The binder covers a strand on the surface of a bacterial Rieske domain-containing protein, along with neighbouring strands, loops and part of a helix. This surface mixes nonpolar side chains with charged ones, notably arginines.

Target sequence: MKITTLPLDSFNSLAVGARRYFLLQNGDKPVIAPSECPHRGGPLNLGRRKACGAKLVCPWHDNAYPTQSIERGALPAIRRCAEISIVTGNEDIRVWTELLPINQGQGACEDAA

Starting design, a 79-residue minibinder: GPSLKELAKEAAEKVKRVLEKRGYKVKVSAYAKGDNAYFNFFIDGELYEVENGKPPFKELYKLIAVQLGDMSIYYELLQ

All structures and binding effects here come from computation rather than measurement. Mutations are always in the binder, and each candidate is compared with the running best, initially the starting design.

## Asp35 to Val

Asp35, in a loop, rests against the target's Arg72. Is valine here predicted to harm or help the complex?

Neither; it is roughly neutral and is not kept. Valine also lies against Arg72, suggesting that this contact does not need a negative charge.

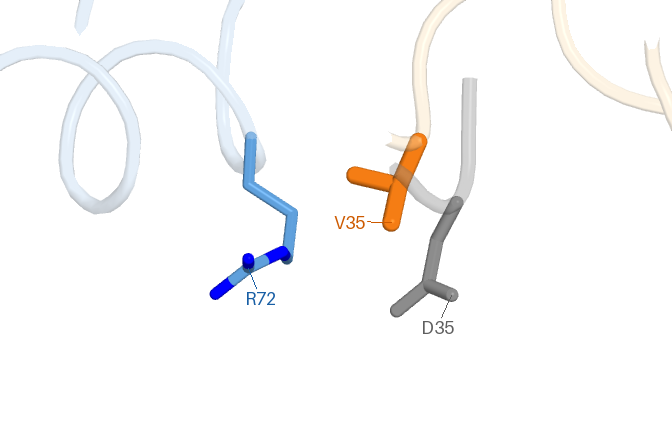
Asp35 to Val beside the target's Arg72, with the old side chain gray, the new one orange and the target's residues blue. Each close-up shows one of several predicted models, with close polar atoms joined by dashes; the description keeps to bonds found in a majority of the models.

## Leu63 to Val

Leu63, on the second helix, nestles among the target's Ile3, Ala77, Ile78, Ser85, Ile86 and Val87. If we swap in valine, does the modelled binder hold on any differently?

Yes, its predicted hold is far weaker, and leucine stays. No reliable bound structure emerges, but valine is shorter and less suited to helices, so it probably fills this largely nonpolar patch poorly.

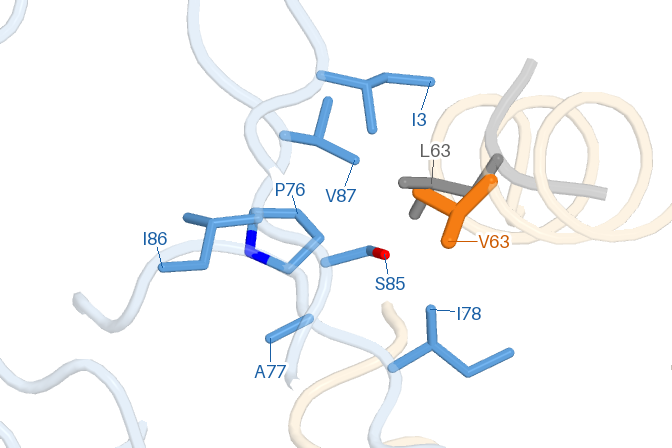
Leu63 to Val amid the target's Ile3, Ile78, Ser85 and Val87.

## Glu59 to Leu

Say we engineer leucine in place of Glu59, which touches the target's Pro76 and Val87 from the second helix. Gain, loss, or no real change in predicted binding?

A loss, so glutamate stays. The candidate cannot be placed on the target with confidence, leaving no contacts to explain the result.

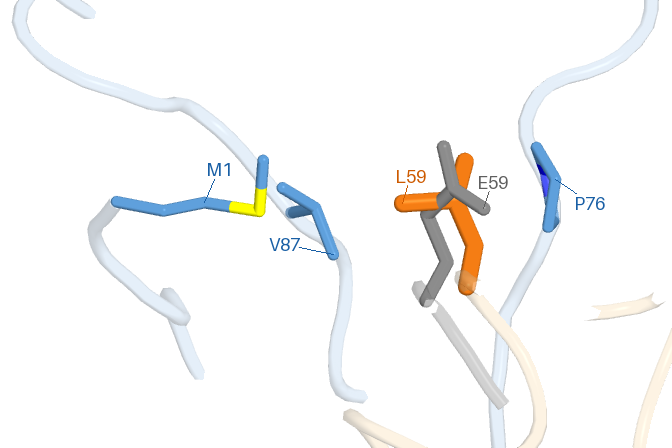
Glu59 to Leu near the target's Met1, Pro76 and Val87.

## Tyr48 to Trp

Tyr48, on the third strand, lies against the target's Ile78 and Arg80. Is tryptophan expected to be harmful or helpful?

Very harmful, and tyrosine stays. The bound arrangement is uncertain, though the larger double ring may not fit where tyrosine does.

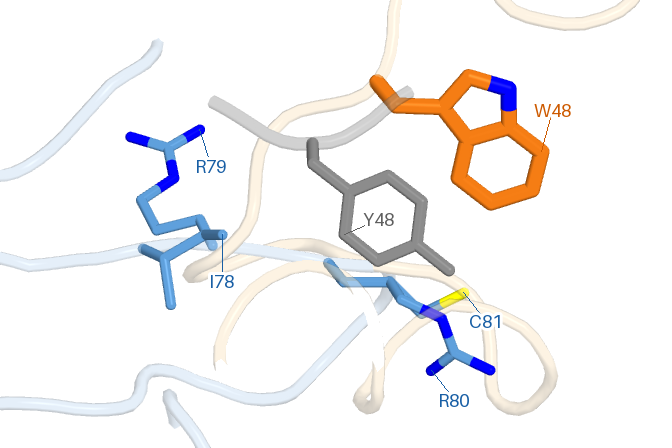
Tyr48 to Trp, overlaid on the earlier design's pose, near the target's Ile78 and Arg80.

## Glu51 to Phe

Glu51, on the third strand, forms a salt bridge with the target's Arg79 and a backbone hydrogen bond with its Ala77. With phenylalanine swapped in, does the predicted hold change?

Yes, it is far better, and this candidate becomes the running best. The backbone bond persists, and the ring settles against the target's Lys29, Pro30 and Arg79. Covering proline and the hydrocarbon stems of lysine and arginine probably outweighs losing the salt bridges from this position to Arg79 and from the binder's Glu49 to Lys29.

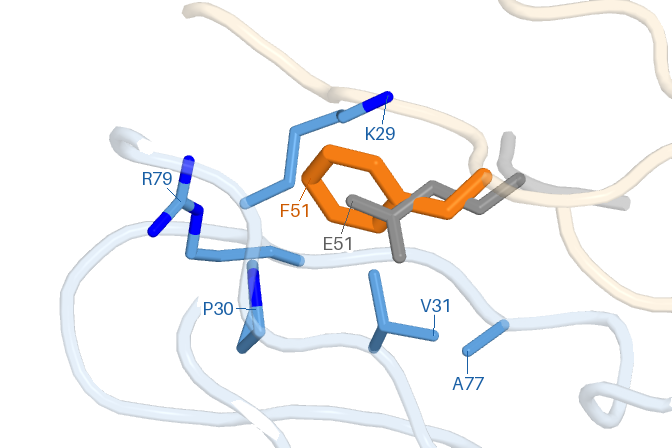
Glu51 to Phe among the target's Lys29, Pro30, Ala77 and Arg79.

## Leu63 to Glu

Say we replace Leu63, surrounded by target residues including Ile3, Pro76, Ile78 and Val87, with glutamate. Does computed binding gain, lose or stay level?

It loses heavily, and leucine stays. There is no dependable model of the complex, but burying a charge among nonpolar groups is likely costly. Together with the valine result, this suggests that both shape and hydrophobicity matter here.

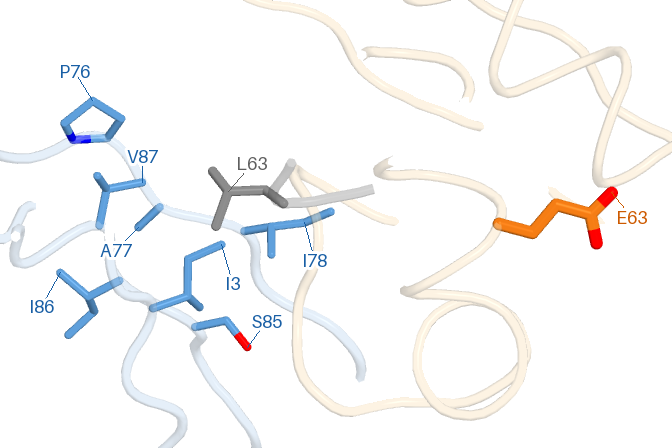
Leu63 to Glu, overlaid on the earlier design's pose, amid the target's Ile3, Pro76, Ile78 and Val87.

## Glu59 to Met

In the running best, Glu59 touches the target's Met1, Pro76 and Val87. Is methionine harmful or helpful to the modelled complex?

Harmful, so it is dropped. Methionine touches the same residues, but contacts shift elsewhere: the binder gains some with the target's Lys29 and Gln68, while its Lys62 loses a hydrogen bond to the target's Met1 and contact with Ile3. Since leucine also fares worse, glutamate may help seat this helix in a way nonpolar replacements do not.

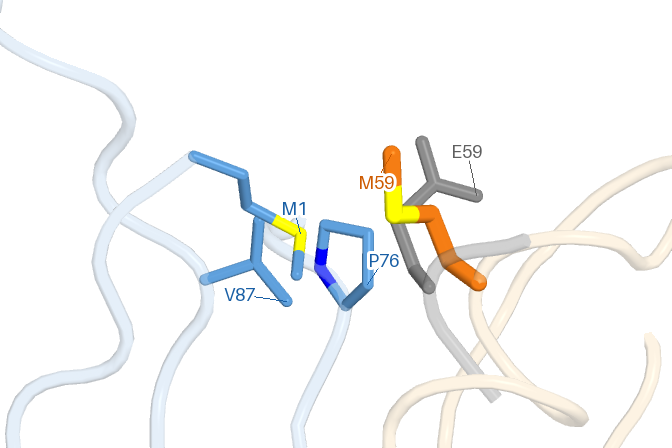
Glu59 to Met near the target's Met1, Pro76 and Val87.

## Phe51 to Gln

Phe51 covers the target's Lys29, Pro30 and Arg79. If we swap in glutamine, is the binder expected to hold on differently?

Yes, it loses hold in the prediction, and phenylalanine stays. Glutamine keeps the backbone bond to the target's Ala77 and adds hydrogen bonds to Arg79 and the Pro30 backbone. These apparently cannot make up for the lost nonpolar contact with Lys29 and Pro30.

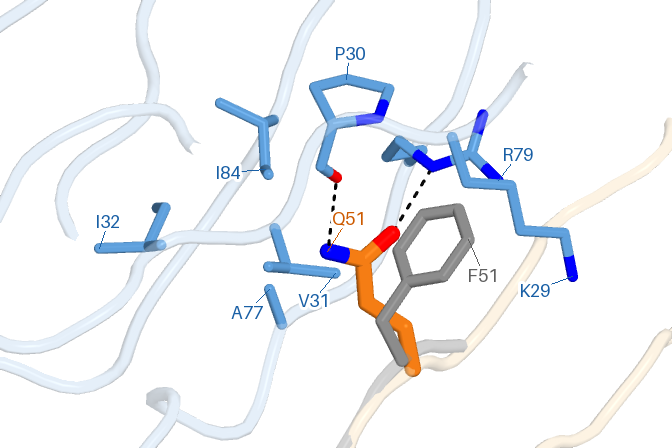
Phe51 to Gln among the target's Lys29, Pro30, Ala77 and Arg79.

## Lys33 to Tyr

Lys33, on the first strand, only grazes the target's Asn26 and Glu71. Say we put tyrosine there: gain, loss, or no real change in predicted binding?

No real change, so lysine stays. Tyrosine leans on the target's Gln68 and hydrogen-bonds to it, but this contact may be too peripheral to count for much.

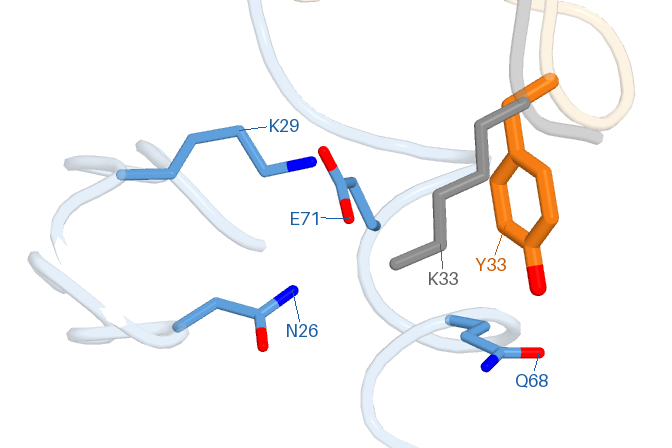
Lys33 to Tyr near the target's Asn26, Lys29, Gln68 and Glu71.

## Gly53 to Val

Gly53, on the third strand, makes no lasting contact with the target. Is valine predicted to be harmful or helpful?

Helpful, and this candidate, which also carries Phe51, becomes the running best. Valine reaches the target's Pro76. The gain plausibly comes from this nonpolar contact, and perhaps from valine's preference for strands.

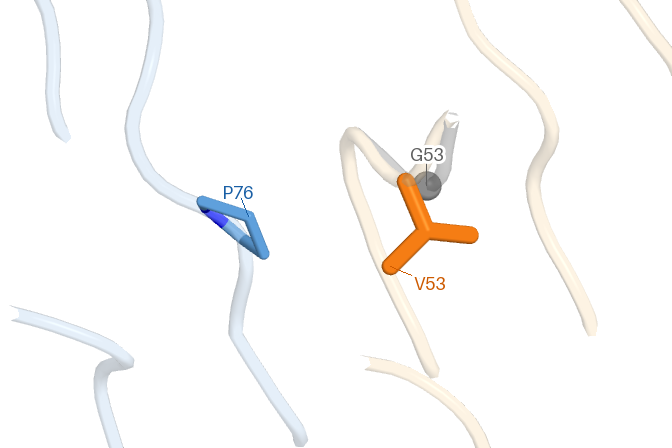
Gly53 to Val beside the target's Pro76.

## Glu46 to Asp

Glu46, on the third strand, lies along the target's Arg80 and forms a salt bridge with it. If we swap in aspartate, does the computed hold differ?

Not really, and glutamate stays. The shorter acid keeps the salt bridge but loses the packing, while the binder's Tyr48 replaces its Gln67 as a hydrogen-bond partner of Arg80. Either acid seems to serve.

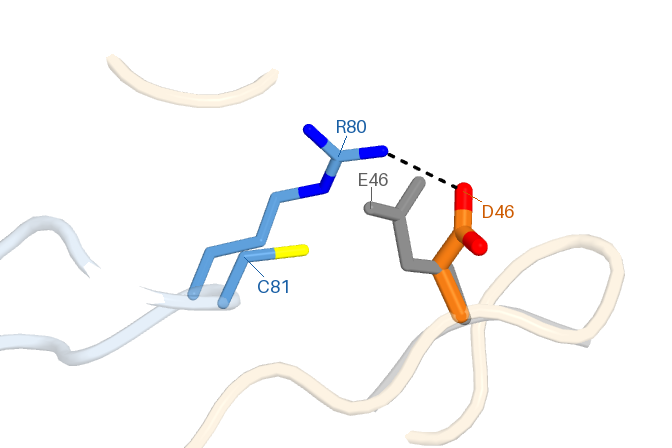
Glu46 to Asp near the target's Arg80 and Cys81.

## Gln67 to Ala

Gln67, on the second helix, touches the target's Ile78 and hydrogen-bonds to its Arg80 and Ser85. Say we trim it to alanine: does predicted binding rise, fall or stay level?

It stays about level, and the mutation is not kept. Alanine still touches Ile78, but the hydrogen bonds disappear, as does the contact between the binder's Val53 and the target's Pro76. Those bonds may add little over bonds to water.

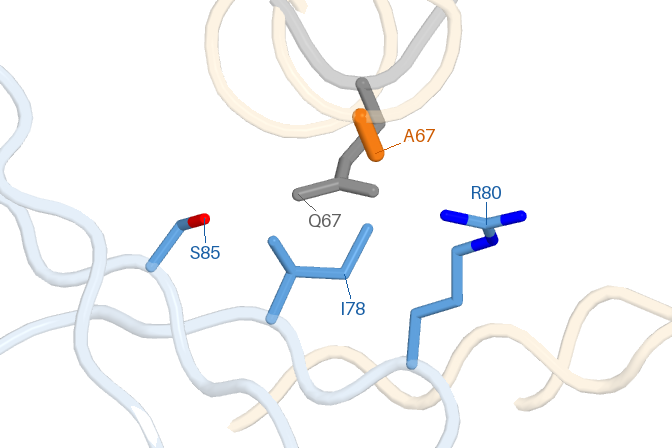
Gln67 to Ala near the target's Ile78, Arg80 and Ser85.

## Phe51 to Leu

The Phe51 ring sits against the target's Lys29, Pro30 and Arg79. Is leucine harmful or helpful to the predicted complex?

Neither, so phenylalanine stays. Leucine gives up Arg79 but keeps Lys29, Pro30 and the backbone bond to the target's Ala77. Given the poorer showing of glutamate and glutamine, this position appears to need nonpolar bulk, aromatic or not.

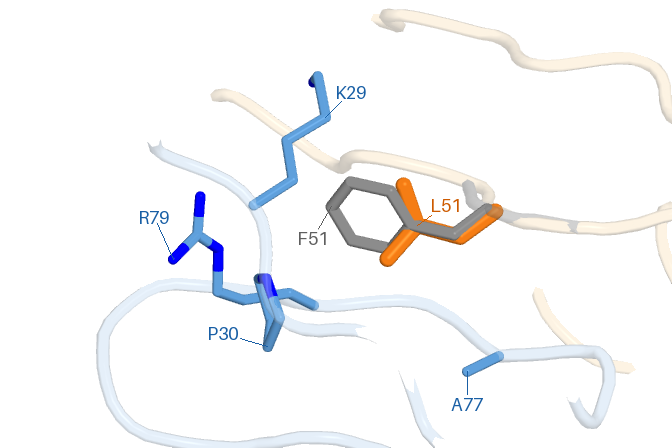
Phe51 to Leu among the target's Lys29, Pro30, Ala77 and Arg79.

## Lys54 to Gln

Lys54, in a loop, hydrogen-bonds to the backbone of the target's Arg72. With glutamine swapped in, does the modelled binder hold on any differently?

Not really, and lysine stays. Glutamine merely brushes Arg72, so the original bond probably contributes little.

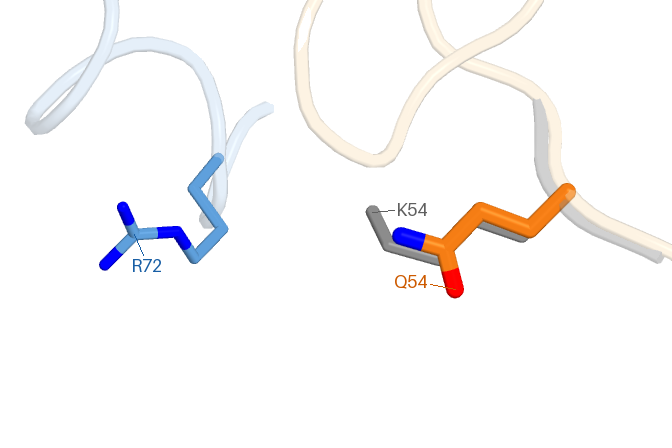
Lys54 to Gln beside the target's Arg72.

## Val66 to Leu

Say we engineer leucine in place of Val66, which meets the target's Ile3 from the second helix. Gain, loss, or no real change in computed binding?

No real change, so valine stays. Leucine also meets Ile3, while the binder's Leu63 loses touch with the target's Pro76 and its Gln67 no longer bonds to the target's Arg80. The extra bulk seems to bring no net benefit.

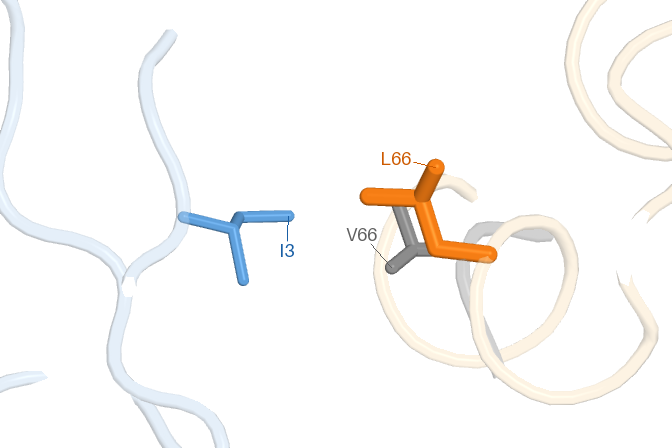
Val66 to Leu beside the target's Ile3.

## Gly34 to Gln

Gly34, in a loop, has no consistent partner on the target. Is glutamine expected to harm or help the complex?

Neither, and glycine stays. Glutamine reaches the target's Gln68, while the binder's Asn52 shifts its hydrogen bond to the backbone of the target's Glu71 and its Lys54 releases the target's Arg72. Again, contact with Gln68 appears to offer little.

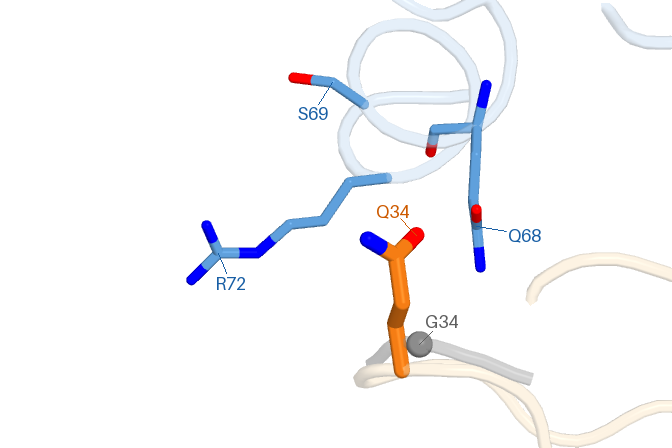
Gly34 to Gln near the target's Gln68, Ser69 and Arg72.

## Lys33 to Ser

In the running best, Lys33 rests on the target's Gln68. If we swap in serine, does the predicted hold change?

No, it is much as before, and lysine stays. Serine hardly reaches Gln68. With lysine, tyrosine and serine faring alike, this position probably bears little of the load.

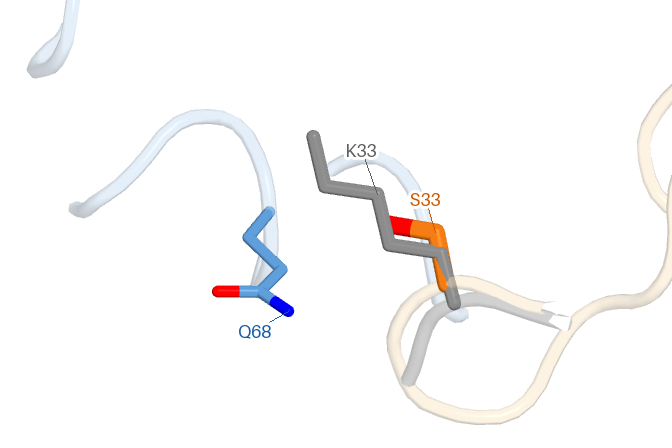
Lys33 to Ser beside the target's Gln68.

## Glu49 to Gln

Glu49, on the third strand, engages the target's Arg79 through packing, a salt bridge and a backbone hydrogen bond. Say we make it glutamine: gain, loss, or no real change in predicted binding?

No real change, and glutamate stays. Only the backbone bond remains, which suggests that the salt bridge is dispensable.

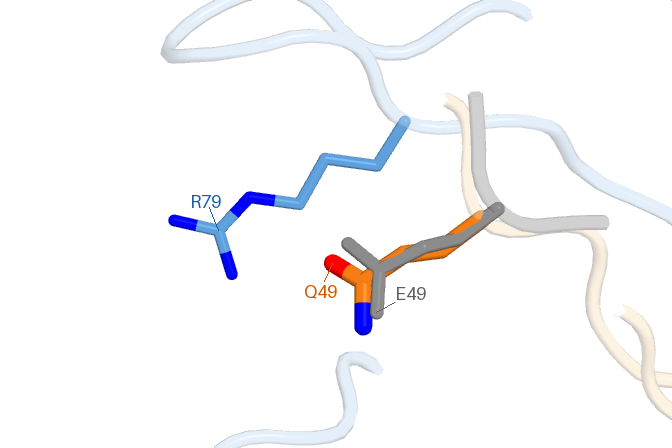
Glu49 to Gln beside the target's Arg79.

## Glu49 to Pro

Glu49 holds the target's Arg79 by both backbone and side chain. Is proline harmful or helpful to the computed complex?

Harmful, so it is dropped. Proline retains packing and a backbone bond with Arg79. The salt bridge goes, as does the bond from the binder's Gln67 to the target's Arg80, but other candidates lose each without penalty, so neither loss readily explains this. Proline's rigid ring and missing amide hydrogen may instead disturb the strand.

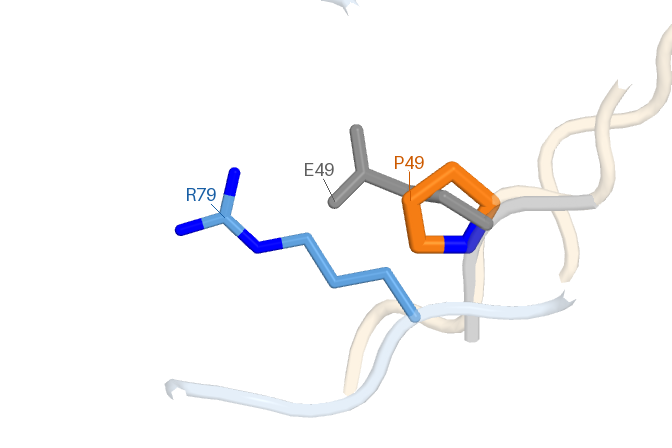
Glu49 to Pro beside the target's Arg79.

## The overall best

The top-ranked design carries Glu51 to Phe and Gly53 to Val, and is predicted to bind far better than the starting design, with a confidently modelled interface.

Its sequence: GPSLKELAKEAAEKVKRVLEKRGYKVKVSAYAKGDNAYFNFFIDGELYEVFNVKPPFKELYKLIAVQLGDMSIYYELLQ

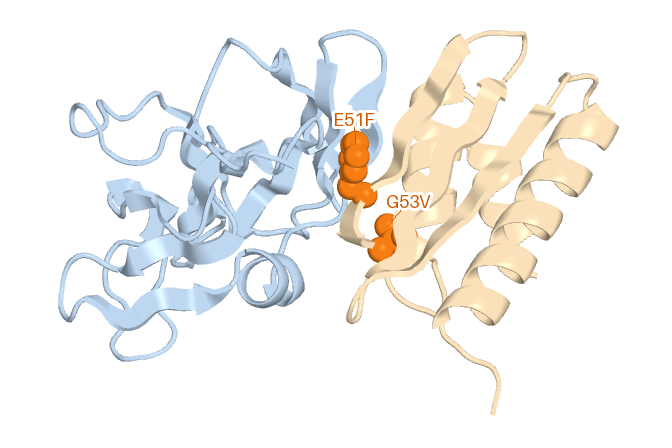
The whole final complex, with the target pale blue, the binder pale orange and the side chains that differ from the start as orange spheres.

## What this target wants

The predictions favor a binder strand that pairs with the target's backbone at Ala77 and Arg79, supported by well-fitted nonpolar side chains. They favor phenylalanine or leucine at binder position 51, over the target's Lys29 and Pro30, and valine at 53, beside its Pro76. Leucine suits position 63, against the target's Ile3, Ile78 and Val87, while tyrosine is preferred at 48 and glutamate at 59.

Binder positions 33, 34, 35, 46, 54, 66 and 67 tolerate the single mutations tried, and 49 can do without its charge. The predictions argue against valine or glutamate at 63, tryptophan at 48, leucine or methionine at 59, polar glutamate or glutamine at 51, and proline at 49 in the pairing strand.